Substitutions in a nanobody against 6-pyruvoyl tetrahydrobiopterin synthase

Target, from Desulfurococcaceae (possibly a single domain of the protein): MVNVMKFRDCVGGFYFNSAHYTPVGGSLLLHGHTFSVEVCVSGSLDVSSYWVVDFLKLKELIEGLVKSLDYSLLIPASDLNKVRFEGPFKTRLVSLDCSLITAECLAKYVCDEVSKALVGKGYEFLVKIFEGVDSYVEFVCG

Starting nanobody, numbered sequentially along the chain: QVQLVESGGGLVQPGRSLRLSCAASGYTISISNSAWYRQAPGKQRELVASIFTSGTTLYADSVKGRFTISRDNGKNTVYLQMNSLKPEDTAVYYCNVFTNKYWGQGTQVTVSS

Predicted starting complex, target first:
């Protein structure tokens, strides 16, 4: 029997706190969320390690990604020169390549970063982004 | 409008070091992730190292312990320090600033005796 076993390895429990602006009642409103992230990698076992992906490596990658978004204002690339802050605080701006920084944008961003960082032929990635307690987006790439 | 200029490549002997620079203009590098990729002839482009907005770094297994990515926000420049170079490191190295969006022209690194 030549059989290709496939497994889905998942990590979750990652959170970040960011501000963004999206339409609310027809206007763009600046507001914050605690976002949570789950990432799964689907693939075949590596012959030498007998795993699809090293959980420690996957966790370290996702931790780094959420830390890169944490305590920041998330802005579209097109708005880079349109946003200015004044006040007794340091600004942390993070730009993403989306027309609006929605949960869908975040899901795509995380999936893109994970797929470029985890070089394994035939991987499929699933990213889930929660916005609040009851709404989430799933995105598949790979 | 956004330009990335890589420099620092060249021909070196195995075991030696090189430092690549990627100077950005028209874009502030501190607000997005930056990375170095490489591509050898006939091979797919591969991620070498990333530095996130937080300062967190990631490395390909093949370069861990030998290469160091860093960023100087004041000079708007991303660096790749490459130590203990091997013939397998021979490739064109590309700077990427802002995931999948802005790319440099590439700088050749050749490791050969």

All structures and binding effects here were computed rather than measured, and they may be mistaken.

Variant 1. N33→K appeared to impair predicted binding severely. In the starting design, N33 of the binder's CDR1 hydrogen-bonded to Y109 and E113 on a target helix. A lysine might be expected to pair with that glutamate, but this variant could not be placed reliably on the target, so the cause of the loss remained unclear. The starting design was kept.

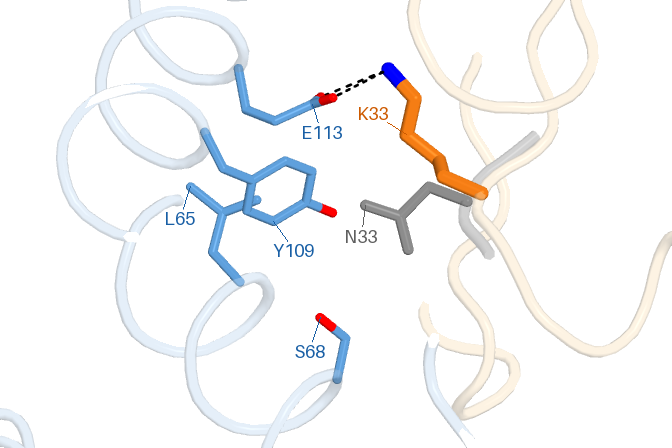
N33→K, with the old side chain in gray, the new one in orange and target residues L65, S68, Y109 and E113 in blue. Here and below, any dashes link polar atoms that lie close in one sampled model; a bond that most other predictions lack is treated as absent in the text.

Variant 2. S54→D in CDR2 likely made a far poorer binder than the starting design. The serine had rested against the target's helical residues K67 and S68, whereas the aspartate variant had no dependable modelled complex. Despite the nearby lysine, a negative charge may have been hard to accommodate so close to the helix. The substitution was dropped.

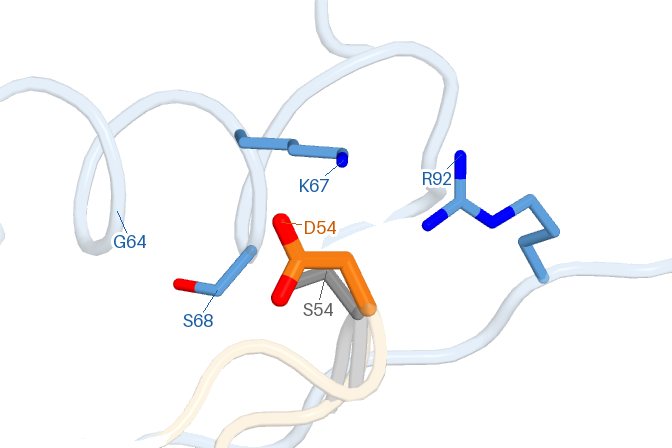
S54→D laid onto the earlier design's pose, near target G64, K67, S68 and R92.

Variant 3. When T53→W and S54→Y were applied together, predicted binding fell sharply. In CDR2, T53 had hydrogen-bonded to the backbone of target S68 and touched V94, while S54 lay against K67 and S68. No convincing binding mode emerged with the aromatic pair. Crowding was a plausible cause, though neither substitution could be blamed individually, and both were discarded.

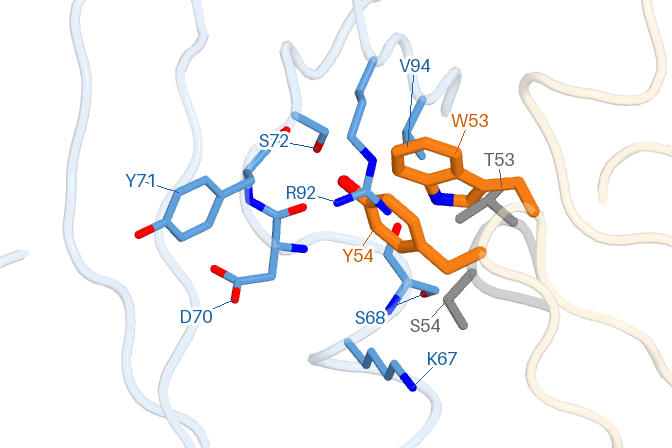
T53→W and S54→Y laid onto the earlier design's pose, near target K67, S68, R92 and V94.

Variant 4. F98→Y appeared to weaken modelled binding greatly. The phenylalanine, in CDR3, had contacted target A77 and the stretch S95, L96 and D97, where a strand runs into a loop. Tyrosine adds only a hydroxyl, yet the variant's position on the target became uncertain. The site may have lacked the room or the polar partner for that group, and the starting design stood.

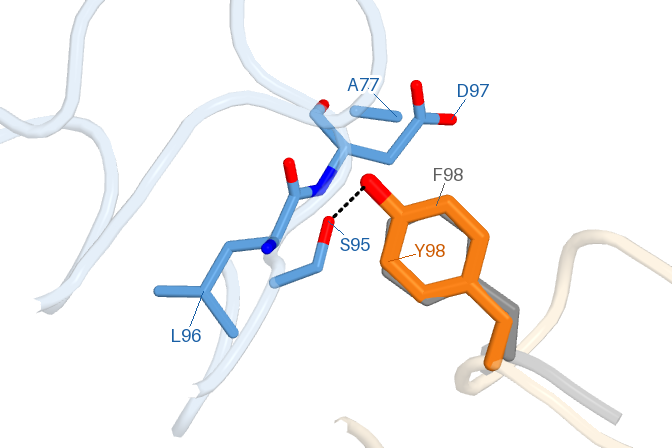
F98→Y beside target A77, S95, L96 and D97.

Variant 5. F98→L likely gave a much better binder than the starting design. Leucine kept the contacts with target S95, L96 and D97 and gave up the one with A77, so added contact did not explain the gain. Taken with the tyrosine result, this suggested that the site suited a compact, flexible hydrophobic side chain better than a rigid ring. This became the best design so far.

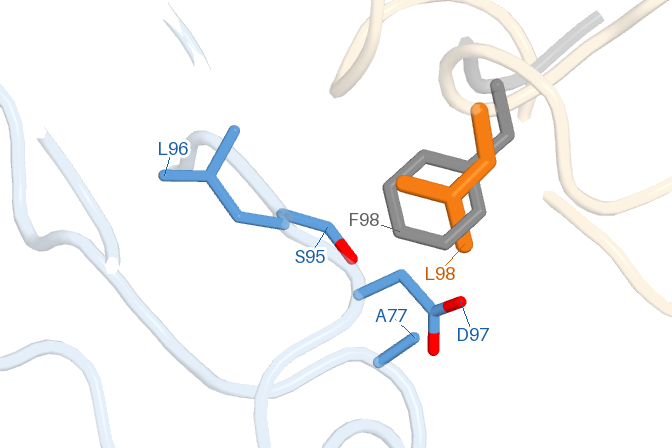
F98→L beside target A77, S95, L96 and D97.

Variant 6. With I31→P and L58→F applied, predicted binding went up. In CDR1, proline preserved the backbone hydrogen bond to target S95 and the contacts with L80 and L93, while its side-chain contact moved from S95 to V94. In CDR2, L58 had only grazed target L61, but F58 reached K57, L61 and A117, plausibly covering that largely nonpolar helical patch more fully. The binder's Y27 and S32 also gained hydrogen bonds to S95, and L98 reached A77. The credit could not be divided, and both substitutions were carried forward.

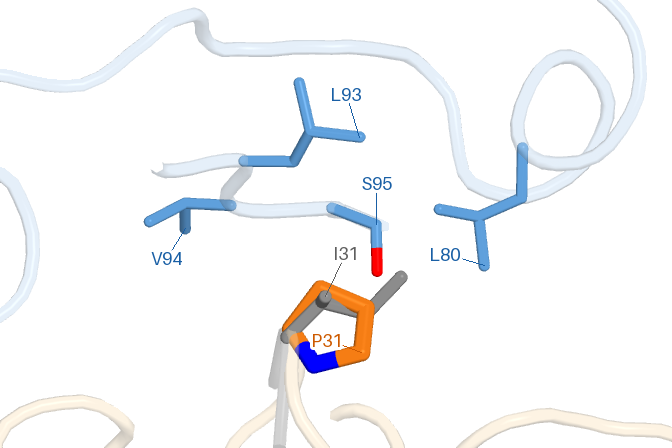
I31→P beside target L80, L93, V94 and S95.

Variant 7. K101→R appeared to leave predicted binding about the same. In CDR3, lysine and arginine each lay against D97 in a target loop and formed a salt bridge with it. Either positive group seemed able to serve this aspartate. With nothing gained, K101 stayed.

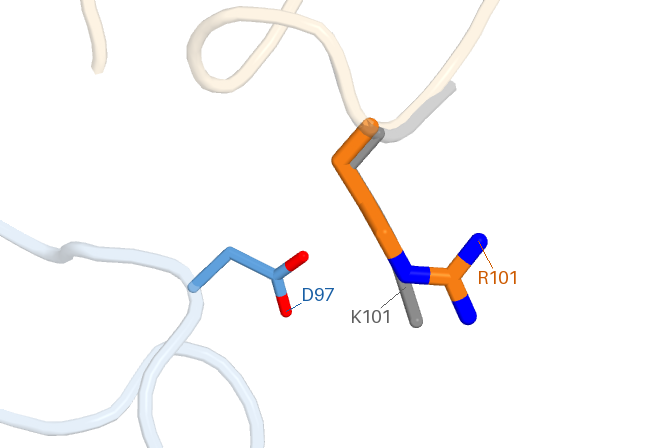
K101→R beside target D97.

Variant 8. S54→T was likely on par with the best design so far as a binder. Where serine had sat against target K67 and S68, threonine made only glancing contact with those residues and R92. The hydrogen bond from the binder's S32 to target S95 also disappeared, apparently at little cost. The extra methyl group seemed tolerated but unhelpful, and it was not adopted.

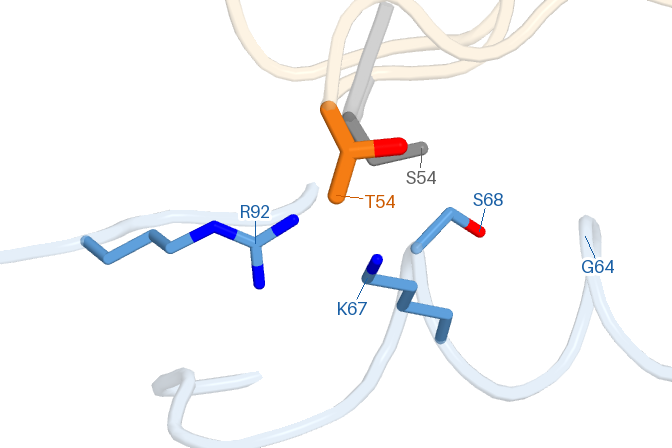
S54→T near target G64, K67, S68 and R92.

Variant 9. When S54→H was applied, predicted binding stayed roughly flat. Histidine left target K67, kept contact with S68 and reached R92, to which it hydrogen-bonded. Meanwhile, N100 in the binder's CDR3 lost its hydrogen bond to target K116. The gain and the losses may have offset each other, a reminder that a new hydrogen bond need not improve a design. Serine was retained.

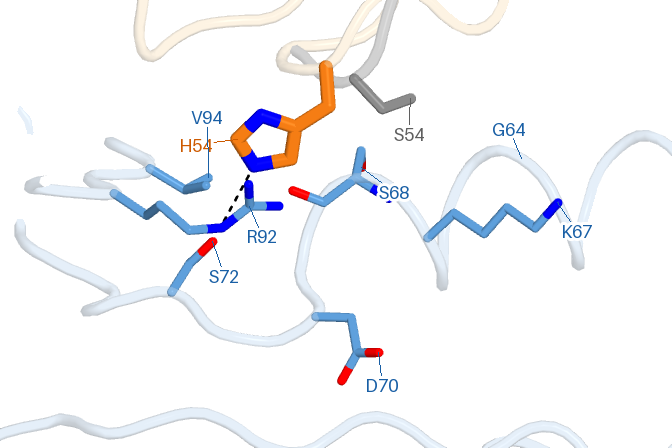
S54→H among target residues including K67, S68 and R92.

Variant 10. K101→Y appeared to impair modelled binding heavily. Tyrosine still touched target D97 but, being neutral, could not form the salt bridge. Since arginine had preserved both the bridge and the predicted binding, positive charge was probably what mattered at this position. The substitution was rejected.

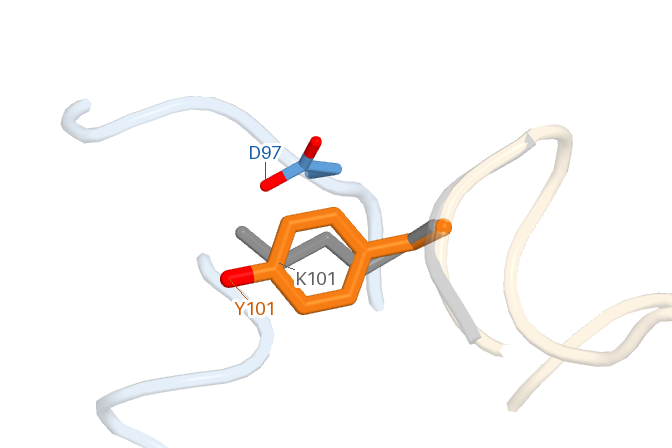
K101→Y beside target D97.

Variant 11. S32→E with F52→L likely produced a far poorer binder than the best design so far. Locally, little changed: E32 in CDR1 hydrogen-bonded to target S95 as serine had, and L52 in CDR2 touched G64, L65 and S68 as phenylalanine had. Elsewhere, the binder's Y27 lost its hydrogen bond to S95, and framework residues Y37 and L47 lost contact with target K116 and A117, respectively. The pair may have shifted how the whole nanobody sat, and neither was kept.

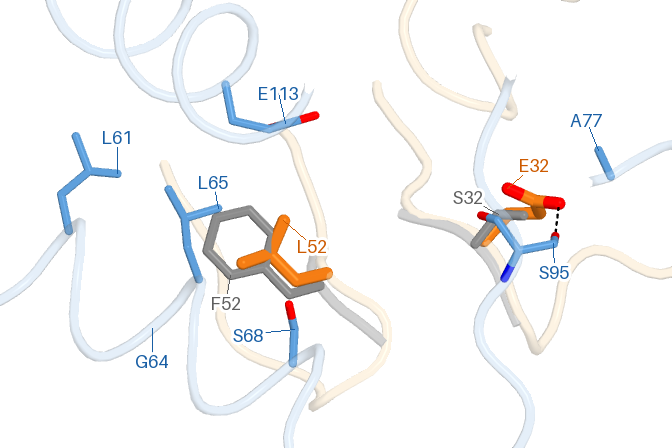
S32→E and F52→L among target residues including G64, L65, S68 and S95.

Variant 12. Applying S54→A, F58→N and L98→K together lowered predicted binding steeply. Beforehand, S54 had touched target K67 and S68, F58 had covered K57, L61 and A117, and L98 had met A77, L96 and D97. The variant yielded no trustworthy complex. Replacing two hydrophobic contact residues with polar or charged ones was a reasonable suspect, but no single substitution was isolated. The set was abandoned.

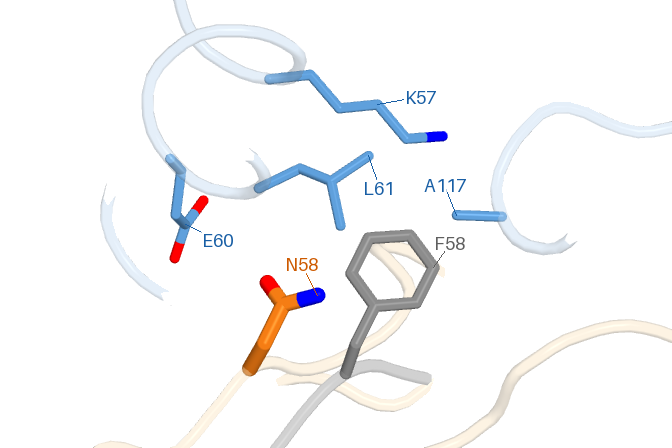
F58→N near target K57, E60, L61 and A117.

Variant 13. Y27→D appeared to reduce predicted binding. In CDR1, the tyrosine had leaned on target L80 and hydrogen-bonded to S95. The shorter aspartate still touched L80 but made no bond to S95, and the binder's S32 lost its bond to that serine too. A carboxylate was probably also a poorer neighbor for leucine than an aromatic ring was. Y27 remained.

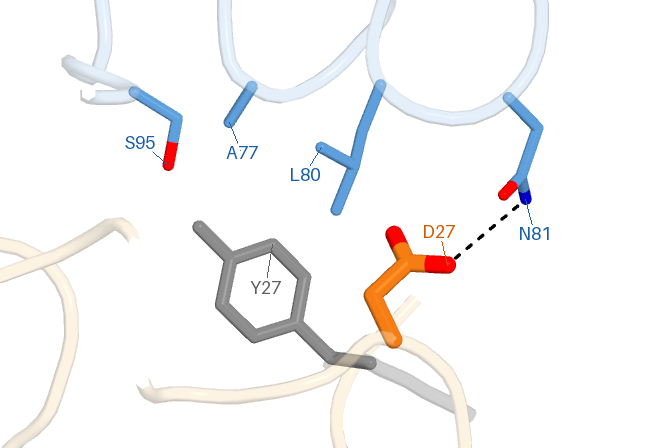
Y27→D near target A77, L80, N81 and S95.

Variant 14. S32→E, T53→D and T56→Q together likely made a much poorer binder than the best design so far. S32 had hydrogen-bonded to target S95 and T53 to the backbone of S68, while T56 in CDR2 had only brushed G64 and K67. The variant did not settle into a credible pose. Two new carboxylates at close-fitting hydrogen-bonding sites may have been costly, although the individual effects were unknown. None was carried forward.

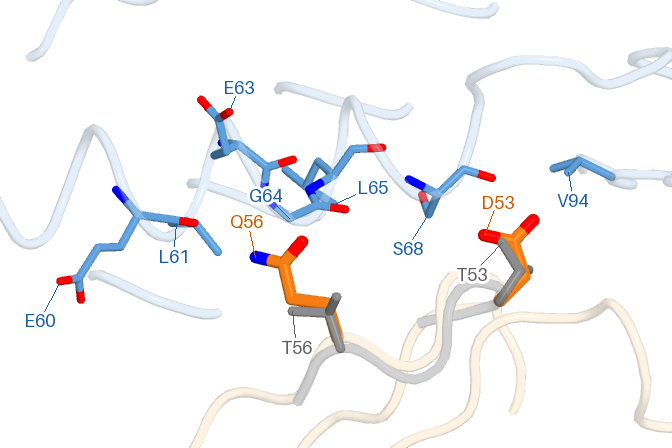
T53→D and T56→Q laid onto the earlier design's pose, near target G64, L65, S68 and V94.

Variant 15. When P31→V, N33→K and S54→A were applied, predicted binding rose. V31 kept the contacts with target L80 and L93 and the backbone bond to S95, though it no longer touched V94. K33 traded hydrogen bonds to Y109 and E113 for a salt bridge with E113. A54 stayed against K67 and S68 and added a hydrogen bond from its backbone to S68. The binder also gained hydrogen bonds from the T53 backbone to S68, from T56 to the G64 backbone and from N100 to D112, while the S32–S95 bond and the F52–G64 and L98–A77 contacts (binder residue first) were lost. Closer seating of CDR2 and the new charge pair may both have helped. N33→K had fared badly alone in the starting design, so its effect apparently depended on the surrounding sequence. All three were kept in the new best design so far.

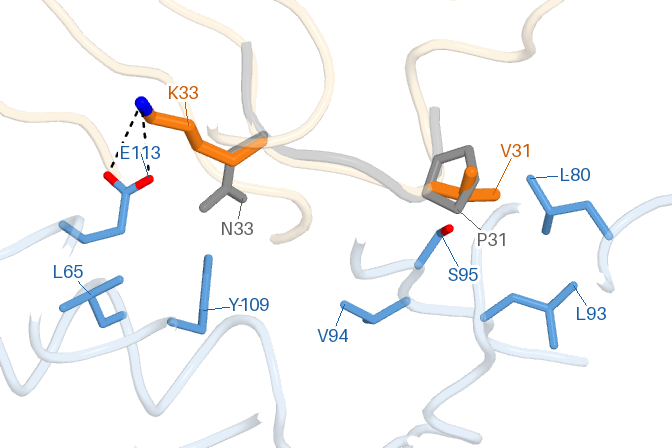
P31→V and N33→K among target residues including L80, L93, S95, Y109 and E113.

Variant 16. V31→F, K33→S and F58→L together appeared to weaken modelled binding. F31 made the same contacts as valine, so the ring found no new partner. S33 hydrogen-bonded to target Y109 but gave up the E113 salt bridge, and L58 kept L61 and A117 but no longer reached K57. The binder's T56 lost its bond to the G64 backbone, although L98 regained A77. The lost charge pair and the smaller residue at 58 were both plausible causes, and the variant was set aside.

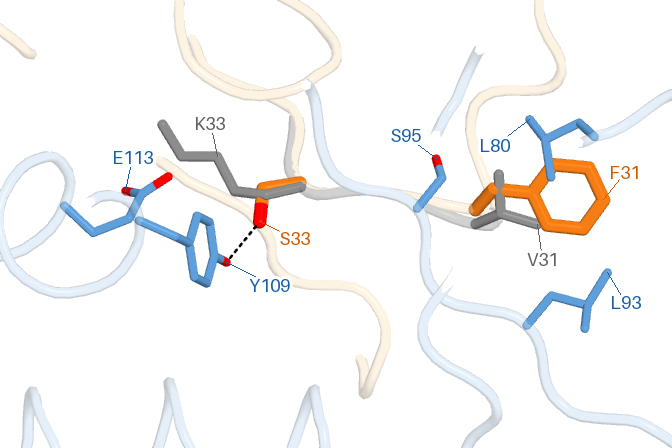
V31→F and K33→S near target L80, L93, S95, Y109 and E113.

Variant 17. A54→Y, F58→V and T99→V likely gave a far poorer binder than the best design so far. Y54 left target K67 and S68, contacting R92 and hydrogen-bonding to the L93 backbone instead. V58 retained only a faint contact with L61. In CDR3, V99 still lay against Y109 and E113 but lacked threonine's hydroxyl and its bond to E113. Although F52 gained contact with S68, the hydrogen bonds that T53, T56 and N100 had acquired in variant 15 all vanished. The binder seemed to loosen along the helices, with no one substitution clearly responsible, and all three were dropped.

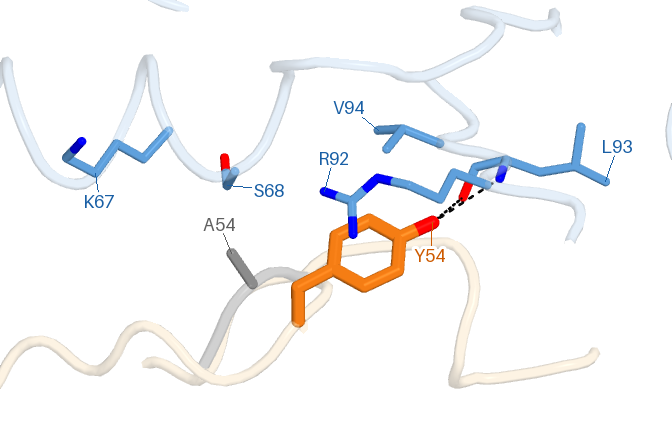
A54→Y near target K67, S68, R92, L93 and V94.

Variant 18. With L98→G applied, predicted binding dropped a long way. Leucine had contacted target L96 and D97, whereas glycine made no lasting contact. The binder also lost the T99 hydrogen bond to E113, the bond from the T53 backbone to S68 and the A54 contact with K67. Removing the side chain probably left a gap and made CDR3 more flexible, unsettling other parts of the interface. Leucine stayed.

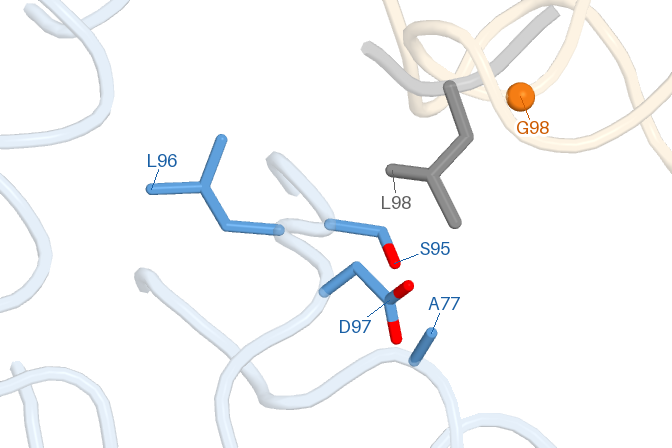
L98→G near target A77, S95, L96 and D97.

The best design overall was variant 15, which differed from the start by I31→V, N33→K, S54→A, L58→F and F98→L. It had a confidently modelled interface and was predicted to bind far better than the starting nanobody.

Final sequence: QVQLVESGGGLVQPGRSLRLSCAASGYTISVSKSAWYRQAPGKQRELVASIFTAGTTFYADSVKGRFTISRDNGKNTVYLQMNSLKPEDTAVYYCNVLTNKYWGQGTQVTVSS

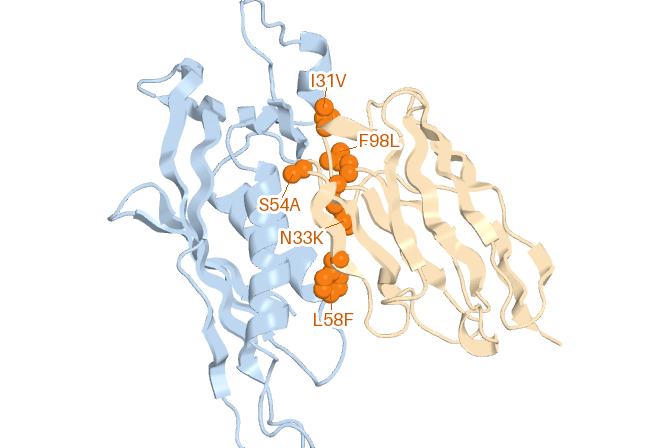
The whole final complex, with the target in pale blue, the binder in pale orange and the side chains that differ from the start as orange spheres.

Along the target's L93–L96 strand and the adjoining loop, the predictions favored a medium-sized hydrophobic residue at binder position 98. Leucine gave the clearest gain from a single substitution, while tyrosine and glycine did much worse than the residues they replaced. Position 101 needed a positive charge, lysine or arginine, facing target D97. Position 31 held a backbone hydrogen bond to S95 with each side chain tried, and the improved designs placed a compact nonpolar residue there against L80 and L93. At 27, tyrosine was preferred to aspartate beside L80.

Along the target's helices, the favored design had phenylalanine at 58 spanning K57, L61 and A117, and lysine at 33 paired with E113, though both arrived with other substitutions and the lysine did poorly in the starting background. Small residues at 53, 54 and 56 let CDR2 hydrogen-bond to G64 and S68, and position 54 also tolerated histidine. The binder's T99 and N100 supplied hydrogen bonds to target E113, D112 and K116, F52 and L47 added packing, and D61 formed a salt bridge with target K57.

The predictions argued against aspartate at 27 or 54, losing the charge at 101, and enlarging or removing the side chain at 98. On weaker evidence from combined substitutions, they also disfavored acidic residues at 32 or 53, large aromatics at 53 or 54, and smaller or polar residues at 58.